Reshaping a minibinder against bacterial dephospho-CoA kinase

The binder covered a mostly helical surface of bacterial dephospho-CoA kinase, where aromatic and aliphatic side chains lay beside acidic and other polar ones. All structures and binding effects described here came from computation, not measurement.

Target sequence, possibly one domain of the protein: MRDITDVFLHILHQYGSVDMAEAEFKKMINEDSELRTEYREWCDAVGSSEKNGFLDFCEEYMDSQESIYDTLNDYDE

Starting minibinder, 79 residues: SNYSDAETFAIIAEAVRYVEQGKYEKGREVLERYGMSPLQAILFLIPEKYKLRKSKNPGANEKKIKEIKKQIAKLNLLQ

Here is the predicted structure of the unmutated complex.
Amino acid sequence: MRDITDVFLHILHQYGSVDMAEAEFKKMINEDSELRTEYREWCDAVGSSEKNGFLDFCEEYMDSQESIYDTLNDYDE
Amino acid sequence: SNYSDAETFAIIAEAVRYVEQGKYEKGREVLERYGMSPLQAILFLIPEKYKLRKSKNPGANEKKIKEIKKQIAKLNLLQ
């Protein structure tokens, strides 16, 4: 079962920057009305705007991930 | 997945509790029993953390935000 956050993450990892990933995501929702509807619903559910929703996800996800250099040795107690 | 948010949090909490004990396979088994991968659990928690950070009562949510960050870190160990 595909969730829209799976789509967000796939695009984020496929492109080398958040700005490039956002540009591709915006093109995807422009071309796919079903995806755009899912995106709108997600934005409403989390309290983000459609303009910023993808970026808000990316920032939250990256804040929750450790860098490669810290992944094995960093923990929050 | 047809579990409520509360049920999903409880499932994740159980899996994380096993990870905290070093019982990684049992943690994975908890998630699998409910049809959830570690990544799916992480992707559920991300928006929940976002909502707490954007609430109008940041002091009240600080402990919960830290707890969710810890859960995500533990779930990453199961990937």

The binder's helix 3 laid L39, L43, I46 and P47 across target L9, W42, F57 and Y61, while its K49 and R53 formed salt bridges with target E60. Helix 4 met target S64 and Q65. Each mutant was made from, and compared with, the best design so far, called the working design.

The first mutant combined R53->K in helix 3 with I72->L in helix 4, and computed binding went down sharply. R53 had paired with target E60, and I72 had rested against target S64. Both swaps preserved side-chain character, yet the mutant could not be placed reliably on the target, so contacts offered no explanation.

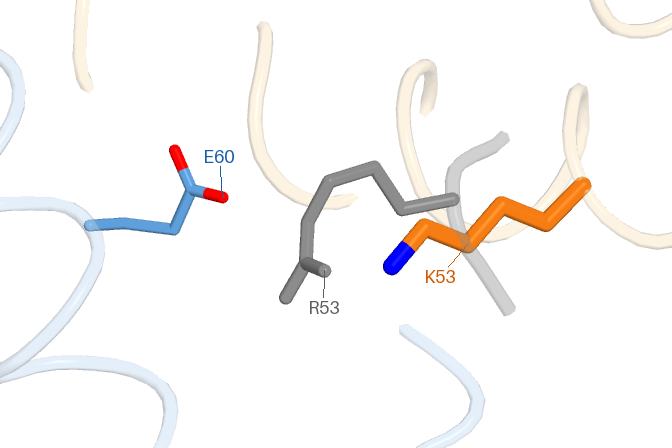
R53->K beside target E60, with the old side chain in gray, the new one in orange and the target in blue. Here and below, any dashes link polar atoms that lie close in one sampled model; only those that persist from model to model count as bonds in the text.

Together, L43->A, R53->V and I72->A were predicted to weaken binding greatly. L43 had touched target T5, D6, L9 and F57. All three side chains became smaller, and valine could not replace the salt bridge to target E60. No dependable complex emerged to show which change mattered.

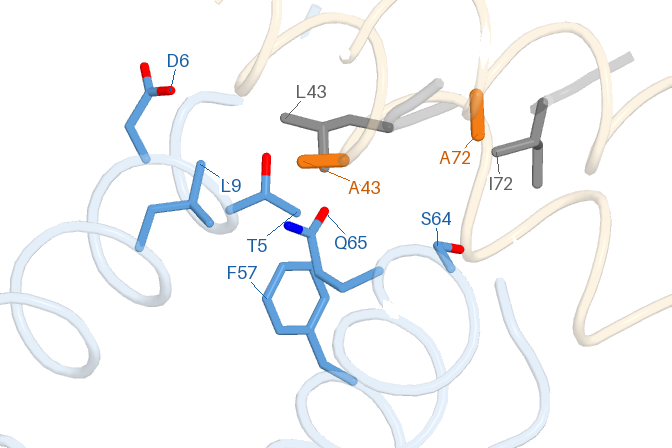
L43->A and I72->A with target T5, D6, L9, F57, S64 and Q65.

With I72->L and N76->Q, both in helix 4, predicted affinity decreased steeply. N76 had hydrogen-bonded to target Q65, next to the contact between I72 and target S64. Glutamine kept the amide and leucine the hydrophobic bulk, so chemistry suggested no clear cause, and the mutant's placement was uncertain.

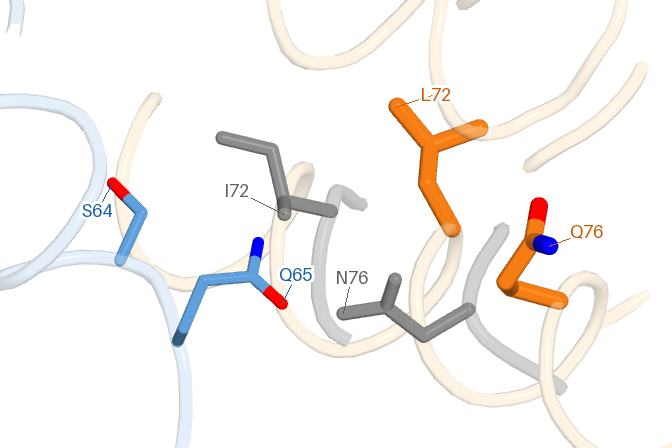
N76->Q and I72->L near target S64 and Q65, with the mutant overlaid on the earlier design's pose.

The helix 3 pair L43->I and I46->L was disfavored by the calculation. Position 43 kept target T5 and L9 but lost D6 and F57, while position 46 kept target E60 and Y61 but also lost F57. The binder shifted, and its K49 gave up a hydrogen bond to target S64. Moving the side-chain branches may have spoiled the fit around the F57 ring.

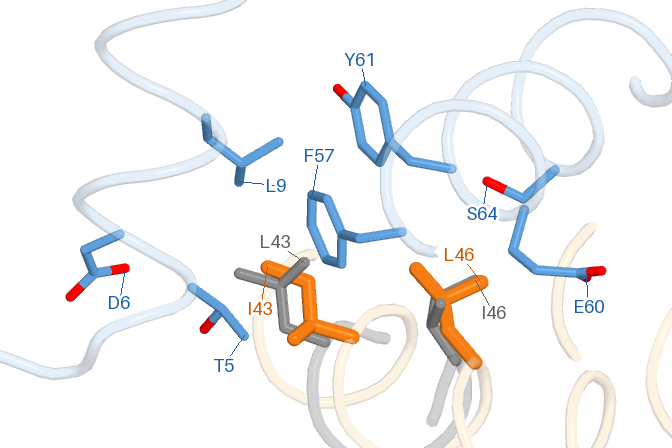
I46->L and L43->I among target T5, D6, L9, F57, E60 and Y61.

Introducing two tyrosines, P47->Y and R53->Y, sent computed binding far down. P47 had sat against target W42, and R53 had supplied a positive charge to target E60. Added bulk or the missing charge could have been responsible, but the model gave no trustworthy arrangement. The starting sequence remained the working design.

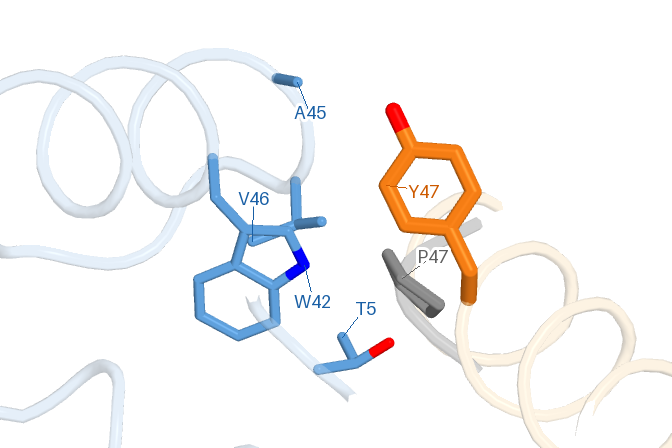
P47->Y with target T5, W42, A45 and V46.

The combination of Y50->I in helix 3 and N76->Q was predicted to strengthen binding. Y50 had touched target V46, S48, D56 and E60, with a hydrogen bond to D56. Isoleucine lost that bond and S48 but reached target W42 and F57, plausibly better partners for a compact hydrophobic side chain. Q76 kept the hydrogen bond to target Q65, and binder K54 gained a contact with target G47 and a salt bridge to D56. Neither swap could be credited alone, and both entered the working design.

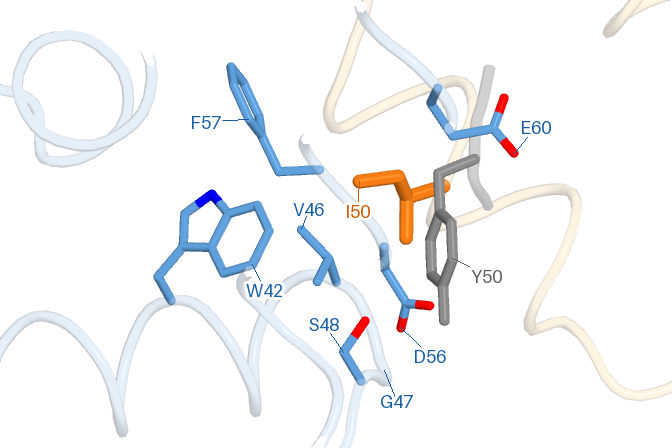
Y50->I surrounded by target W42, V46, S48, D56, F57 and E60.

Next came I46->H with the reversal I50->Y, and predicted affinity decreased greatly. Between them, the isoleucines had covered target W42, V46, F57 and Y61, as well as D56 and E60. More polar rings probably suited this patch poorly, although the new contacts could not be established.

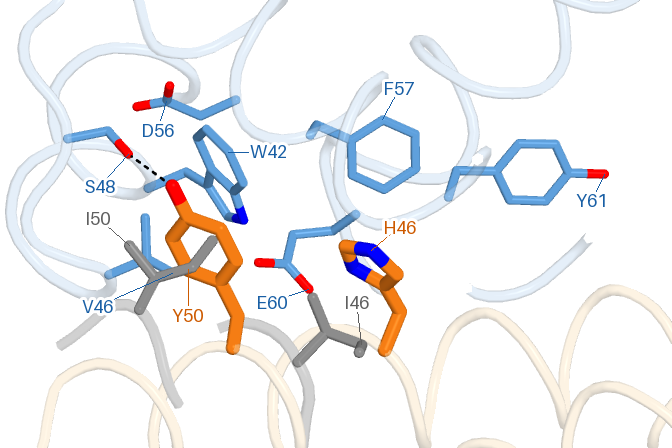
I50->Y and I46->H with target W42, V46, D56, F57, E60 and Y61.

The single swap K51->D in helix 3 was strongly disfavored by the calculation. Lysine had leaned on target V46, whereas aspartate only grazed A45 and V46. The likely costs were the loss of lysine's long hydrocarbon stem and the addition of negative charge facing an acidic target.

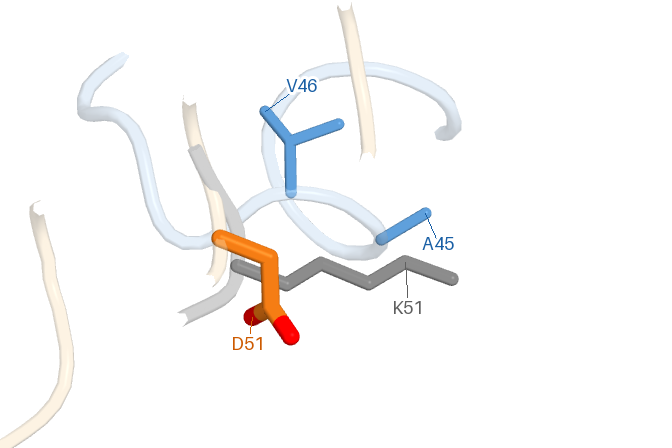
K51->D next to target A45 and V46.

Computed binding went down for the mutant carrying K51->M, K69->E and A73->S. Methionine preserved the contact with target V46, and position 73 had no steady partner before or after. In helix 4, K69 had formed a salt bridge with target D63, and glutamate put a like charge there instead. Repulsion was a plausible cause, though the binder also shifted and its K49 lost hydrogen bonds to target E60 and S64.

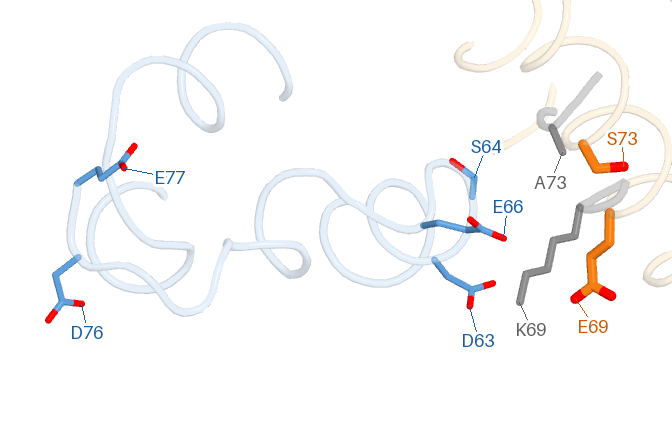
K69->E and A73->S near target D63, S64 and E66.

K69->R left predicted affinity about the same. Arginine kept the salt bridge to target D63, added another to D70 and lay against D63 and S67. Either positive side chain seemed acceptable, but the extra contacts brought no clear benefit, and the working design kept lysine.

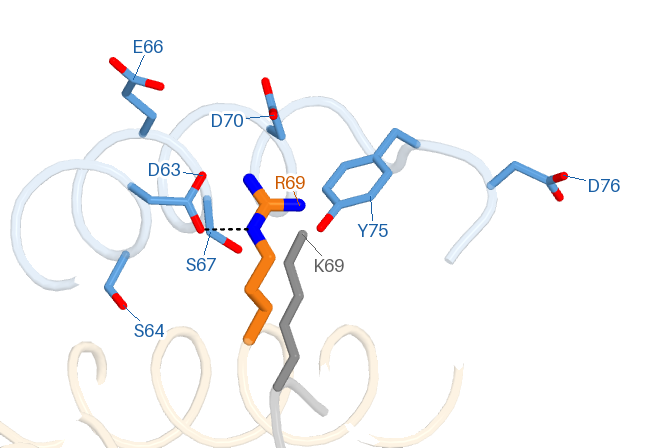
K69->R with target D63, S64, S67 and D70.

Computed binding was essentially unchanged by I72->S. Isoleucine had pressed against target S64, which serine hardly reached. Binder L43 gained target Y61, while I46 lost target E60 and K49 lost its hydrogen bond to target S64. A large side chain at position 72 therefore appeared dispensable here. The swap was not carried forward.

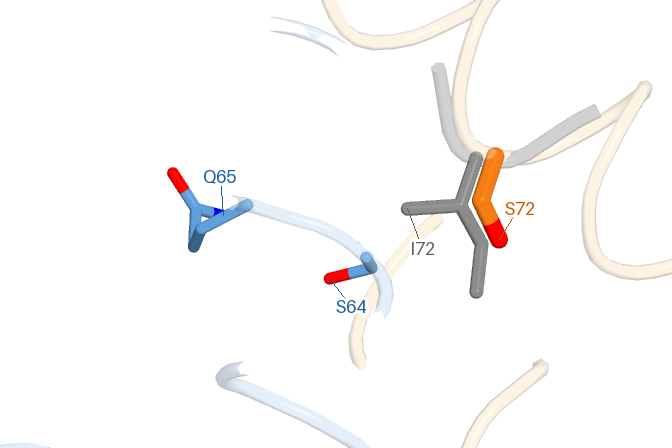
I72->S beside target S64 and Q65.

A mutant with L43->Q, I46->Y and R53->H was predicted to bind far more weakly. L43 and I46 had occupied the hydrophobic patch around target F57, and R53 had paired with target E60. The swaps added polarity and bulk to that patch and removed a dependable positive charge. Any of these might have hurt, and the binder found no convincing position.

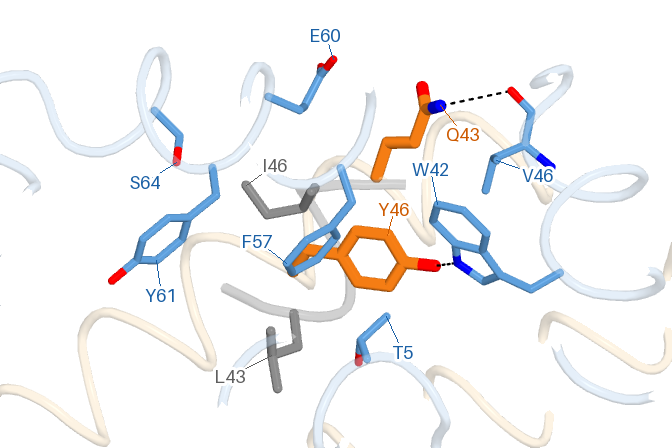
I46->Y and L43->Q among target T5, W42, F57, E60 and Y61.

K49->P, K51->Y and R53->N, made together, were heavily disfavored by the calculation. K49 had formed salt bridges with target E60 and D63, K51 had touched target V46, and R53 had also paired with E60. The complex was too uncertain to interpret, but losing three positive charges and placing proline within helix 3 were both likely liabilities.

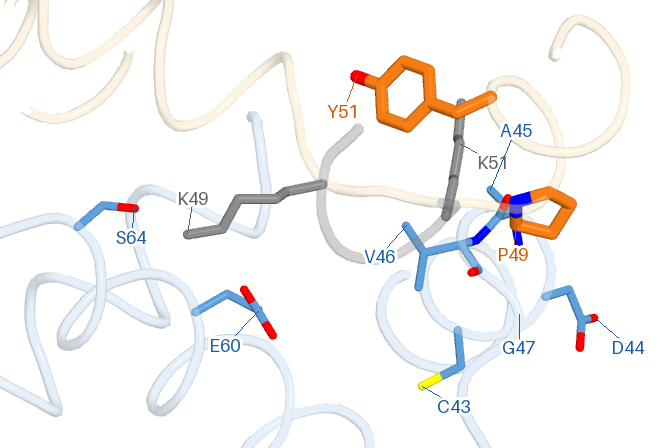
K49->P and K51->Y near target V46, E60 and S64, with the mutant superimposed on the earlier design's pose.

When I50->H was paired with K51->Y, computed binding dropped a long way. I50 had nestled among target W42, V46 and F57, with K51 also on V46. No reliable new contacts were available, although the result was consistent with a preference for aliphatic packing at this spot.

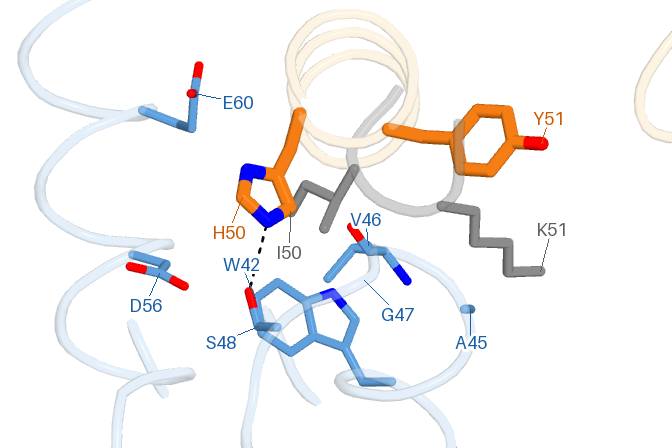
I50->H and K51->Y with target W42, V46, D56 and E60.

On its own, R53->K increased predicted affinity. Lysine retained both the packing and the salt bridge with target E60. Elsewhere, binder K49 lost hydrogen bonds to target E60 and S64, and binder K69 lost its salt bridge to target D63, so the contacts did not explain the gain. The swap joined the working design, despite having fared badly alongside I72->L in the starting sequence.

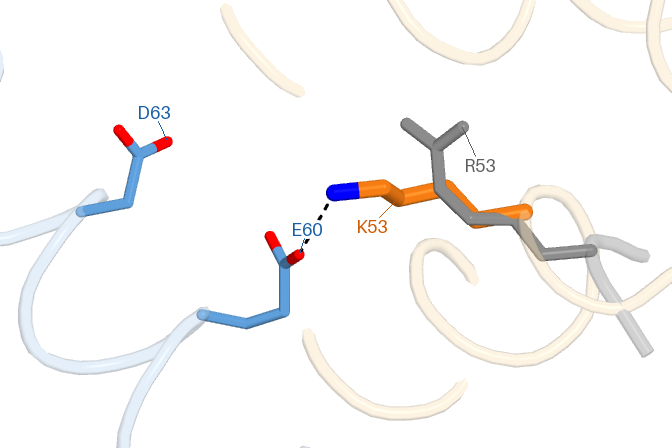
R53->K with target E60 and D63.

The set L43->A, P47->R and I72->L was favored by the calculation. Position 43 kept target F57 and exchanged L9 for T5. P47 had by now only brushed target T5, W42 and V46, whereas arginine settled against V46, and L72 maintained the contact with target S64. Binder L39 and I42 both gained target Y61, while Q76 traded hydrogen bonds to target Q65 and the S64 backbone for packing on S64. The small alanine may have let its neighbors approach Y61, but no swap was isolated. All three entered the working design.

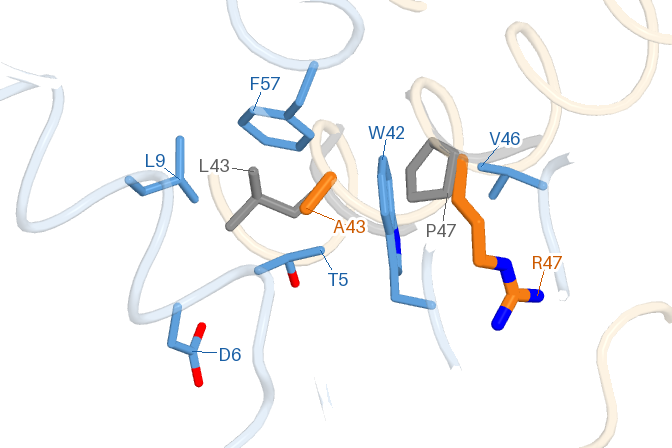
L43->A and P47->R among target T5, L9, W42, V46 and F57.

With L39->K, A73->V and L77->D, predicted affinity fell sharply. L39 had lain against target L9 and Y61, but lysine only skimmed L9 and H13. In helix 4, valine scarcely met target S67, where alanine had fitted closely, and aspartate lost the contact that L77 had made with target I68. Putting charges at two hydrophobic contacts probably contributed, though the effects could not be separated. These swaps were dropped.

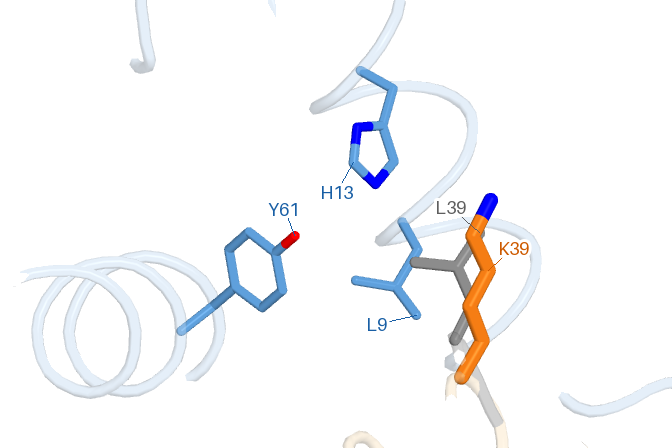
L39->K beside target L9, H13 and Y61.

The best design overall carried L43->A, P47->R, Y50->I, R53->K, I72->L and N76->Q. Its computed binding was far better than that of the start, and its interface was modelled with confidence.

Final sequence: SNYSDAETFAIIAEAVRYVEQGKYEKGREVLERYGMSPLQAIAFLIREKIKLKKSKNPGANEKKIKEIKKQLAKLQLLQ

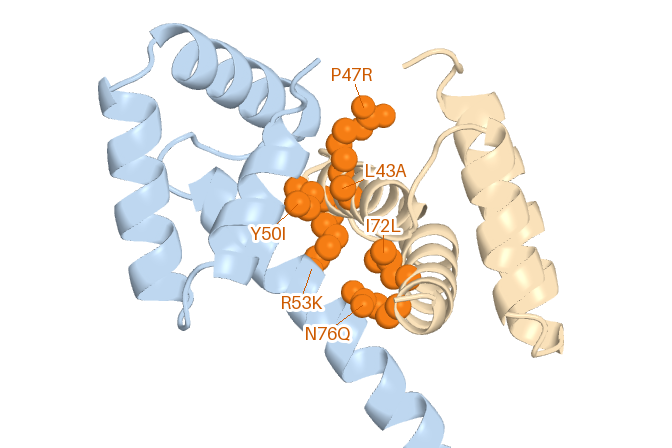
The whole final complex, with the target in pale blue, the binder in pale orange and side chains that differ from the start as orange spheres.

For this target, the predictions favored an aliphatic face on binder helix 3. L39 and I42 covered target Y61, with L39 also on L9; I46 met target F57 and Y61; and I50 met target W42 and V46. Alanine sufficed at position 43 in the final combination, and the long side chains of R47 and K51 rested on target V46. Around this face, the calculation favored positive charge, with K49 and K53 at target E60, K49 also at D63, and K54 at target D56. On helix 4, the Q76 amide bonded to target S64, small A73 met target S67 and hydrophobic L77 met target I68, while position 72 tolerated varied side chains.

The predictions went against aspartate at binder position 51, and against combinations that put acids at 69 or 77, lysine at 39, polar rings at 46 or 50, proline at 49 or a neutral residue at 53. Those combinations were weaker evidence about any one position, since several swaps in the best design had first appeared in disfavored mutants.